Biochemist: The target is a DUF1877 domain-containing protein from Cyanophyceae: MAHKAYAFDWKAFEQDELFIILPRSLECDDVLSLVRYIQLHYAQLKDPYEGEPLDETWQEILENKDVHEYADFTLTRFYDPDRDLGIGEEWIEIDESLSECNRSILLGFPLCSKNNVFDPGRMGSYFQTPERVLDSLRNVRELKIDALESFQTLLEDCSQRRLGLYVTF

The starting binder is a nanobody: EVQLVESGGGVVQPGGSLRLSCVASRITYKLYFMAWYRQTPGNQRDWLATIAYNGSSFYADSVKGRFTVSRDNAKNTVYLQMNSLRPEDTALYYCRDDLFNYWGQGTLVTVSS

Here is the predicted structure of the unmutated complex.
């Protein structure tokens, strides 16, 4: 179980049509809107696991073909799967020693409704806005935990570039 | 510290209308997604409508065409206009900040003849 974290362009996401398509698709099980989105944009999308750019045969690599899998692909428009700066497998040990408040600064907020939360890996997926990143950075610096060095570097970069964060397992 | 307060509930006859408000205070961030839910005794809260910061919205089938969600970002307020009310719309109505999982206390709507 590895904590993966990426710089996420929340501002671009907020201005994109996906910003409404995604929560609606999760709430209403609207697979077709996500399929159409990928069909329109696949040249700008990547495989979230391997980081390889998609081409016109992108449907052949999907297995589950549910709302979460399609959404997982659409989000790669706003982060680079090849640039993981998460805590990695040391997450397990750190998670066991943290309070709930401190735990949440290493994660973020889930996306969308109480009853169908975006979770393509079924182990948790979380976001932070640029404003939340500032708060998380301050708190991580106060923890002074060596294992968080790479994650702190990511937060510093996101803070400077006014980017958000995507955290997944 | 964030506080959501619903208002506008009351008693109306079938076919009537009500307008609910949800005012957010002590916020330091954008209310990216706000939603309305309702709850009847002994049941879970049912989702009704969601509205994004830019005004885009979507609805549950049970209320589509009868309910309209809107927002005033300058006032940090979200509204639910309820028309053609039916007895089955009787419930406690909540607003929710979906991303940060904050709930209001609810406002009661009773539709009865």
């Amino acid at each position: 179980m590895a904590h993966k974290a990426y710089a996420f362009d929340w501002k671009a996401f907020e201005q994109d049509e996906l910003f409404i398509i995604l929560p609606r698709s999760l709430e209403c099980d609207d697979v077709l809107s996500l399929v159409r989105y990928i069909q329109l944009h696949y040249a700008q999308l990547k495989d979230p696991y391997e980081g390889e750019p998609l081409d016109e045969t992108w449907q052949e690599i999907l297995e589950n073909k549910d709302v979460h899998e399609y959404a997982d692909f659409t989000l790669t428009r706003f982060y680079d799967p090849d640039r993981d700066l998460g805590i990695g497998e040391e997450w397990i040990e750190i998670d066991e020693s943290l309070s709930e408040c401190n735990r949440s600064i290493l994660l973020g907020f889930p996306l969308c409704s109480k009853n169908n939360v975006f979770d393509p890996g079924r182990m948790g997926s979380y976001f932070q806005t640029p404003e939340r990143v500032l708060d998380s950075l301050r708190n991580v610096r106060e923890l002074k935990i060596d294992a968080l060095e790479s994650f702190q570097t990511l937060l510093e970069d996101c803070s400077q570039r006014r980017l958000g964060l995507y955290v997944t397992f | 510290e964030v506080q959501l307060v619903e208002s506008g509930g009351g008693v109306v006859q079938p076919g009537g209308s009500l307008r609910l408000s949800c005012v957010a205070s002590r916020i330091t961030y954008k209310l990216y997604f706000m939603a309305w839910y309702r709850q009847t005794p002994g049941n879970q809260r049912d989702w009704l409508a969601t509205i994004a910061y830019n005004g885009s919205s979507f609805y549950a089938d049970s209320v589509k065409g009868r309910f309209t969600v809107s927002r005033d970002n300058a006032k940090n307020t979200v509204y639910l206009q309820m028309n053609s009310l039916r007895p089955e719309d009787t419930a406690l109505y909540y607003c929710r900040d979906d991303l940060f999982n904050y709930w209001g206390q609810g406002t009661l709507v009773t539709v009865s003849s």

Where does it sit?

Structural biologist: It covers target helices bearing Trp10, Glu14, Phe19, Ile20, Pro23, Arg24 and Glu27, and a loop running from Phe109 through Lys114. Numbering is sequential along each chain, not an antibody scheme. Every structure and effect on binding here is computed rather than measured.

Biochemist: I only have budget for variants that improve binding. Does the nanobody substitution p.Tyr32Lys qualify?

Structural biologist: It doesn't; predicted binding drops sharply. Tyr32 hydrogen-bonds to target Trp10 and lies against Glu14, Phe19 and Thr129. The lysine variant has no reliable pose, suggesting that a flexible, charged chain cannot replace a ring among these aromatic neighbours.

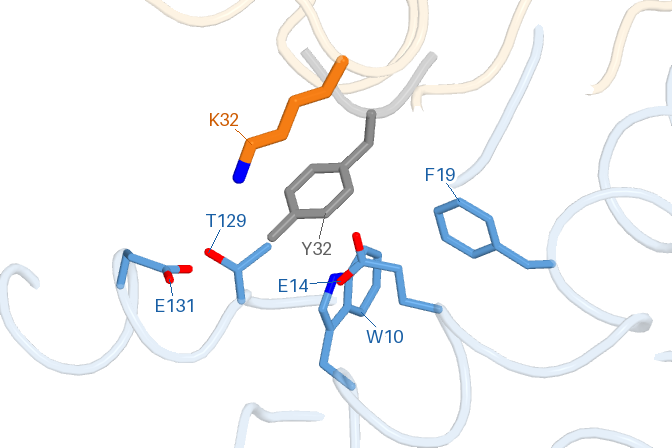
Substitution p.Tyr32Lys overlaid on the parent pose, with the old side chain gray, the new orange, and target residues including Trp10 and Phe19 blue. The close-ups each come from a single predicted structure, whose polar contacts are dashed; the text counts only contacts that most of the models share.

Biochemist: I need something at least as good as the parent sequence, our best so far. Does p.Phe58Arg with p.Asp98Glu and p.Leu99Ile clear that bar?

Structural biologist: No, it is predicted to fall far short. Binder Phe58 covers target Ile20, Pro23, Arg24 and Glu27, Asp98 grazes Cys112, and Leu99 nestles against Trp10, Phe109 and Leu111. The variant cannot be placed confidently. Disturbed hydrophobic packing is plausible, but no single substitution can be blamed.

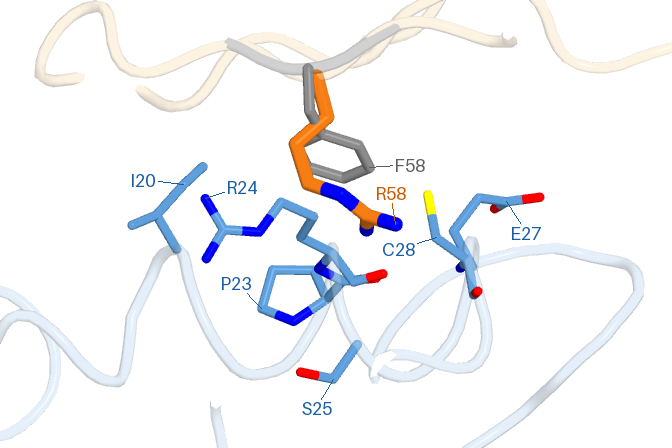
Substitution p.Phe58Arg overlaid on the parent pose, near target Ile20, Pro23 and Arg24.

Biochemist: Do p.Tyr32Asp, p.Ala52Gly and p.Arg96Gln together gain affinity?

Structural biologist: No, they greatly reduce predicted affinity, leaving the pose uncertain. They remove the binder's Tyr32 ring, the methyl touching target Phe19 and the arginine lying along target Lys114. Any of these losses could matter.

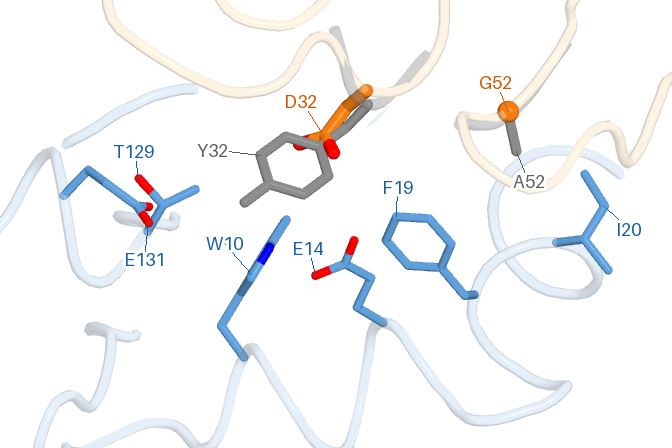
Substitutions p.Tyr32Asp and p.Ala52Gly overlaid on the parent pose, near target Trp10 and Phe19.

Biochemist: Does p.Ser56Arg earn a place in my budget?

Structural biologist: It doesn't; computed binding falls steeply. The binder's small serine rests against target Ile20. Arginine may be too bulky there, though no dependable pose shows this.

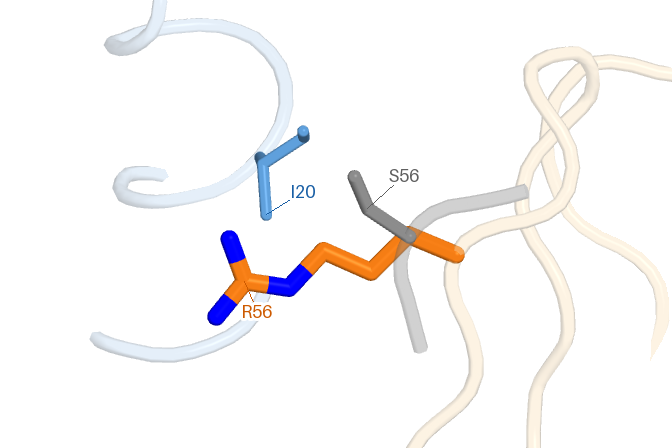
Substitution p.Ser56Arg beside target Ile20.

Biochemist: Does p.Phe33Tyr at least match the parent sequence?

Structural biologist: Yes, it is predicted to surpass it, and is carried forward. The ring still contacts target Phe19 and Pro23, while the added hydroxyl hydrogen-bonds to the Phe19 backbone, probably anchoring the existing packing. Binder Tyr32 also switches its hydrogen bond from target Trp10 to Glu131.

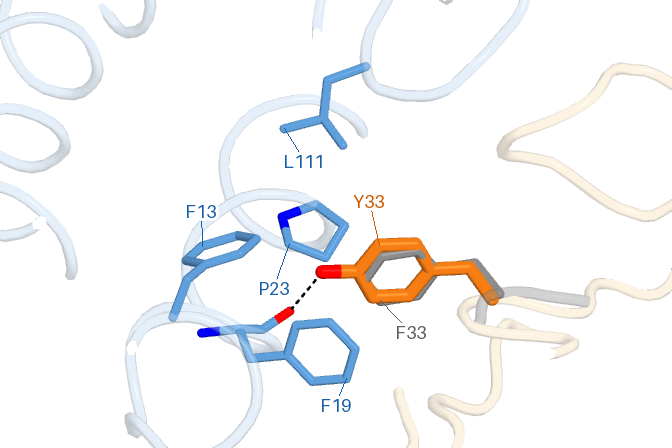
Substitution p.Phe33Tyr with target Phe13, Phe19, Pro23 and Leu111.

Biochemist: Is p.Phe58Met a gain-of-affinity substitution?

Structural biologist: No, modelled affinity is much lower. Methionine keeps target Ile20 and Arg24 but loses Pro23 and Glu27. Uncovering that patch apparently outweighs new contacts from binder Thr50 to target Ile20 and binder Asn54 to the target's Glu14 backbone.

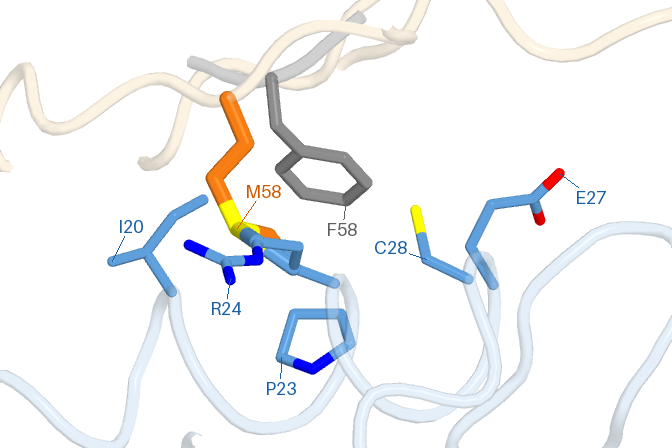
Substitution p.Phe58Met with target Ile20, Pro23, Arg24 and Glu27.

Biochemist: Does p.Phe100Gly qualify as an improvement?

Structural biologist: It qualifies; predicted binding goes up, and it joins the parent sequence. Glycine gives up most of the ring's contact with target Phe109, but binder Tyr29 now meets that residue, and binder Asn54 meets target Phe19. Removing bulk may let the loops settle more favorably.

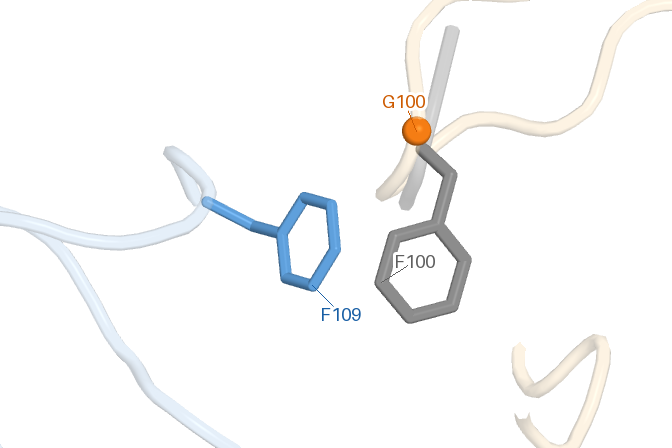
Substitution p.Phe100Gly beside target Phe109.

Biochemist: Does the trial combining p.Tyr33Phe, p.Tyr53Arg and p.Asn54Gly hold level with that parent?

Structural biologist: No, it falls far below in the prediction, with no trustworthy pose. It removes the hydroxyl and the asparagine that both engage target Phe19, and replaces a tyrosine skimming target Glu14 and Phe19. Their effects cannot be separated here.

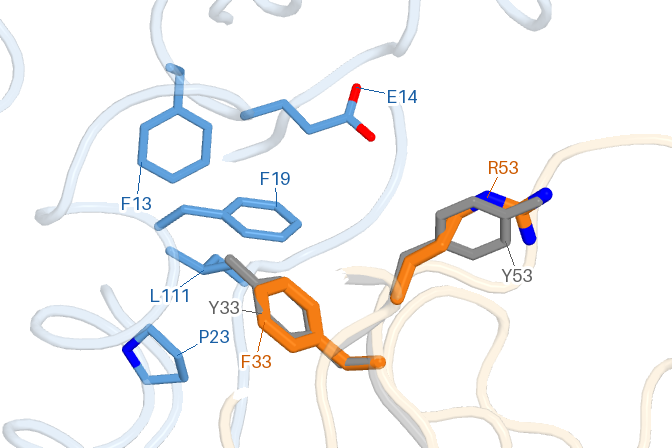
Substitutions p.Tyr33Phe and p.Tyr53Arg overlaid on the parent pose, near target Glu14, Phe19 and Pro23.

Biochemist: Does affinity rise with p.Lys30Arg, p.Ser56Val and p.Arg96Leu?

Structural biologist: No, it is expected to fall heavily. Binder Lys30 forms a salt bridge with target Glu14, while Ser56 and Arg96 touch target Ile20 and Lys114. Position 30 stays positive, but without a credible pose the cause remains open.

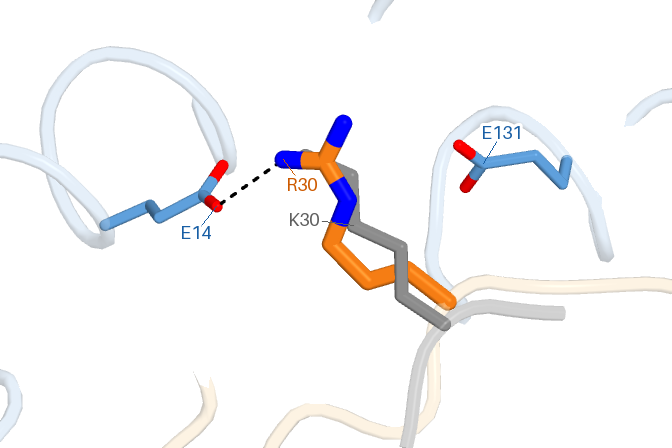
Substitution p.Lys30Arg with target Glu14 and Glu131.

Biochemist: Is p.Tyr53His with p.Phe58Glu and p.Gly100Val worth funding?

Structural biologist: It isn't; predicted binding is far weaker and the pose unresolved. Of the replaced residues, only Phe58 makes substantial contact. A carboxylate there might repel target Glu27, although this trial doesn't isolate it.

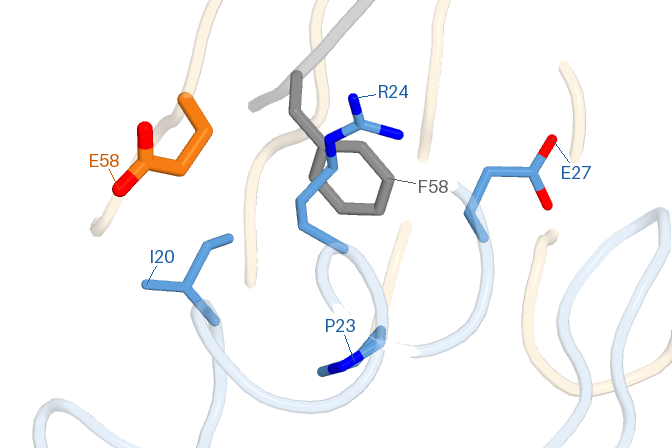
Substitution p.Phe58Glu with target Ile20, Pro23, Arg24 and Glu27.

Biochemist: Do p.Lys30Tyr, p.Asp98Tyr and p.Gly100Leu together clear the parent's bar?

Structural biologist: No, they are predicted to fall short. Binder Tyr98 reaches target Pro23 and Leu111 through Ser113 and hydrogen-bonds to Glu27, Leu100 meets target Phe109, and binder Tyr29 gains contacts too. However, Tyr30 touches target Glu131 instead of bridging to Glu14, and binder Arg96 leaves target Lys114. Those losses may outweigh the additions.

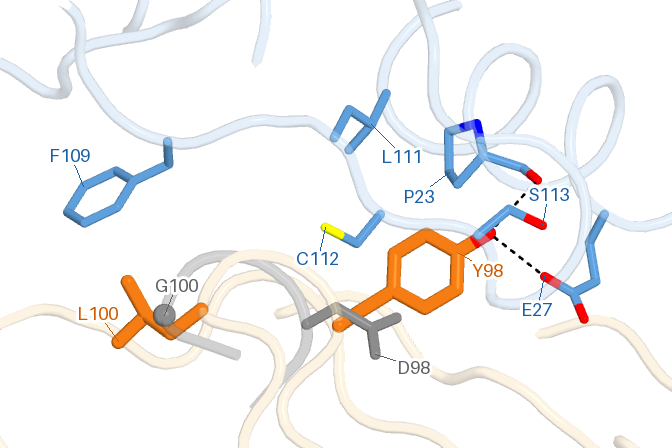
Substitutions p.Asp98Tyr and p.Gly100Leu with target Pro23, Glu27, Phe109 and Leu111.

Biochemist: Is p.Asp98Met a gain-of-affinity substitution?

Structural biologist: No, computed affinity is about unchanged, so the parent sequence stays. Where aspartate only brushes target Cys112, methionine makes a backbone-to-backbone hydrogen bond with it and touches Ser113. Binder Arg96 and Asn101 also gain loop contacts, but Arg96 and Trp103 release target Lys114, apparently an even trade.

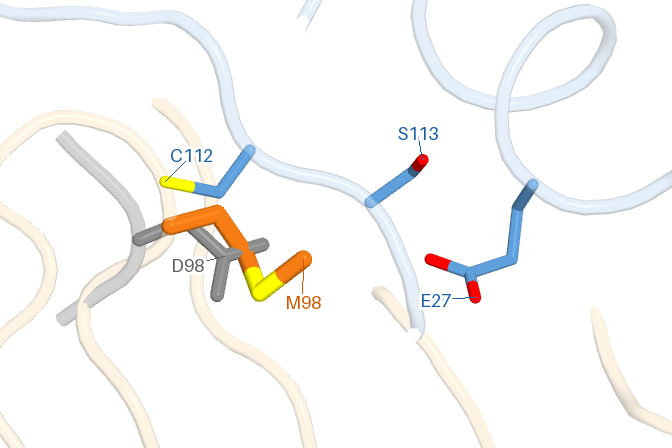
Substitution p.Asp98Met with target Glu27, Cys112 and Ser113.

Biochemist: Does p.Arg96Trp make my budget?

Structural biologist: It doesn't; modelled binding goes down. Tryptophan keeps target Lys114 and adds Cys112 and Ser113, while binder Tyr29 loses target Phe109. The broader packing may not repay that loss or the missing positive charge.

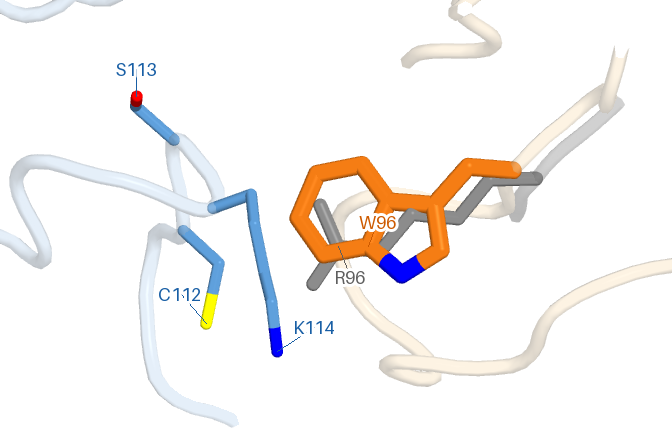
Substitution p.Arg96Trp with target Cys112, Ser113 and Lys114.

Biochemist: Is p.Phe58Val at least as good as the parent sequence?

Structural biologist: No, it is predicted to bind less well. Like methionine, valine holds target Ile20 and Arg24 but abandons Pro23 and Glu27, a likely cost. The binder also loses its salt bridge to target Glu14 and the contact between its Leu99 and target Leu111.

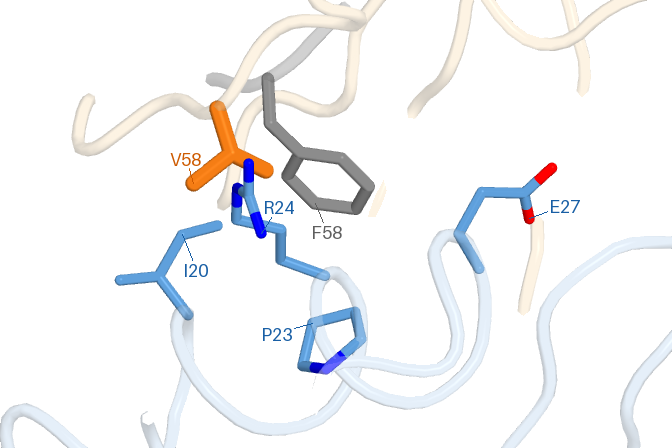
Substitution p.Phe58Val with target Ile20, Pro23, Arg24 and Glu27.

Biochemist: Does p.Arg96Gln alone increase affinity?

Structural biologist: No, it sharply reduces predicted affinity. Glutamine loses target Lys114 and scarcely reaches Cys112. Since tryptophan also does worse, arginine's combination of reach and charge seems important.

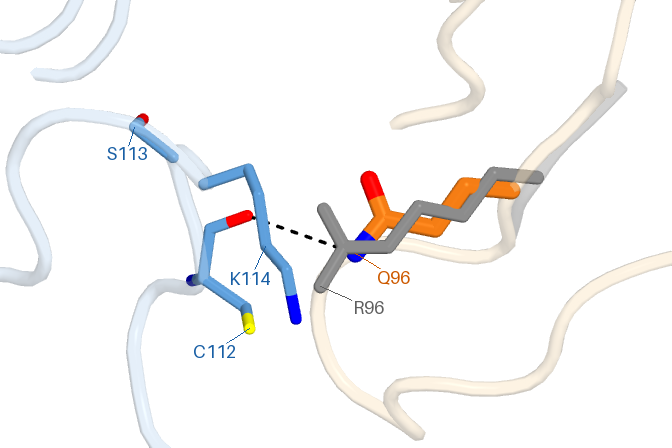
Substitution p.Arg96Gln with target Cys112, Ser113 and Lys114.

Biochemist: Should I spend on p.Tyr53Leu?

Structural biologist: No; predicted binding is essentially flat, and the parent sequence stays. Both side chains merely graze target Glu14 and Phe19. The binder's Lys30 salt bridge disappears, suggesting it is not indispensable.

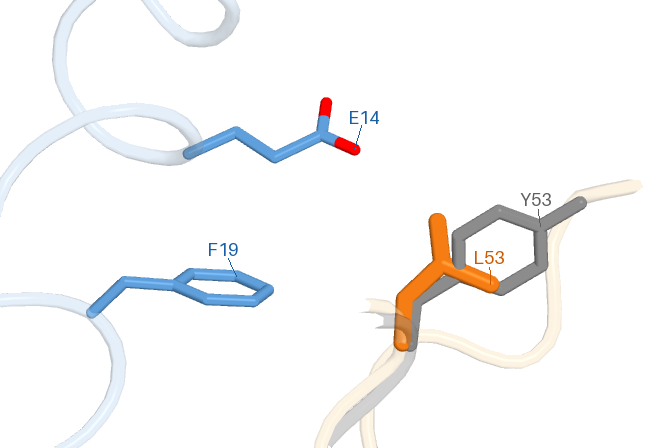
Substitution p.Tyr53Leu with target Glu14 and Phe19.

Biochemist: Does p.Tyr53His with p.Phe58Ala and p.Asp98Trp clear the parent's bar?

Structural biologist: Yes, it surpasses it in predicted binding, and all three are kept. Binder His53 lies against target Glu14 and Phe19, hydrogen-bonding to the glutamate. Ala58 retains only target Ile20 and Arg24, but Trp98 now covers target Pro23, Leu26 and Leu111. Both Trp98 and binder Tyr37 hydrogen-bond to target Glu27. Tryptophan plausibly takes over the patch that Phe58 vacates, though no substitution can be credited alone.

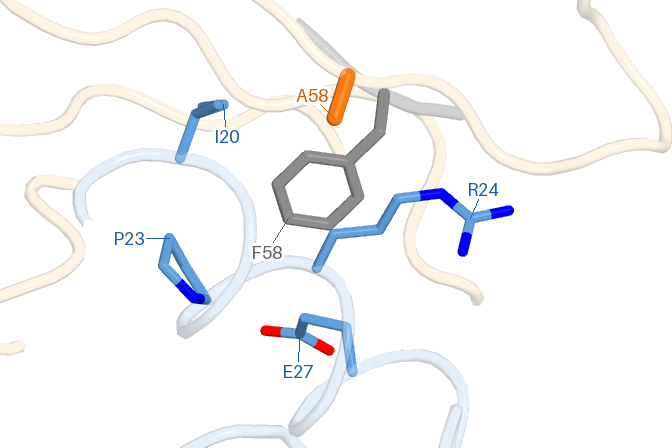
Substitution p.Phe58Ala with target Ile20, Pro23, Arg24 and Glu27.

Biochemist: Which design is best overall?

Structural biologist: The one carrying p.Phe33Tyr, p.Tyr53His, p.Phe58Ala, p.Asp98Trp and p.Phe100Gly, predicted to bind far better than the start: EVQLVESGGGVVQPGGSLRLSCVASRITYKLYYMAWYRQTPGNQRDWLATIAHNGSSAYADSVKGRFTVSRDNAKNTVYLQMNSLRPEDTALYYCRDWLGNYWGQGTLVTVSS

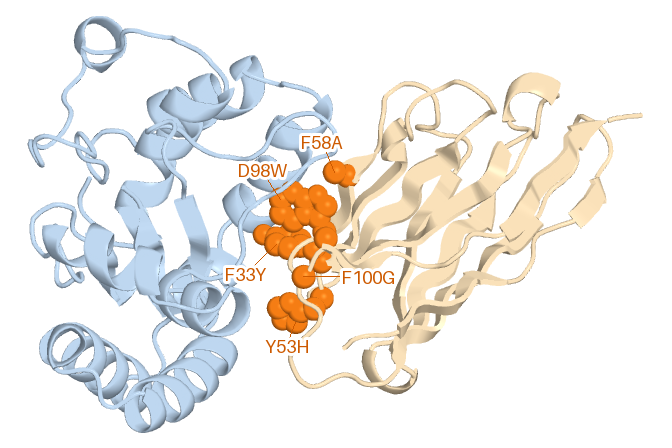
The final complex, with the target pale blue, the binder pale orange and side chains differing from the start as orange spheres.

Biochemist: What does this target want from a binder?

Structural biologist: The predictions favor rings that both pack and hydrogen-bond: binder Tyr32 and Tyr33 around target Phe19 and, as a set with Ala58, His53 at target Glu14 and Trp98 at target Pro23 and Glu27. Binder Leu99 supplies hydrophobic contact with target Trp10 and Phe109, while framework Tyr37 and Trp47 flank target Glu27. They also favor glycine at binder position 100, a small serine at 56, and arginine at 96, which ends up in a salt bridge with target Glu27.

They argue against lysine at binder position 32, arginine at 56, and replacing Phe58 unless another residue covers target Pro23 and Glu27. Extra contacts around target Cys112 and Ser113 bring no predicted gain by themselves.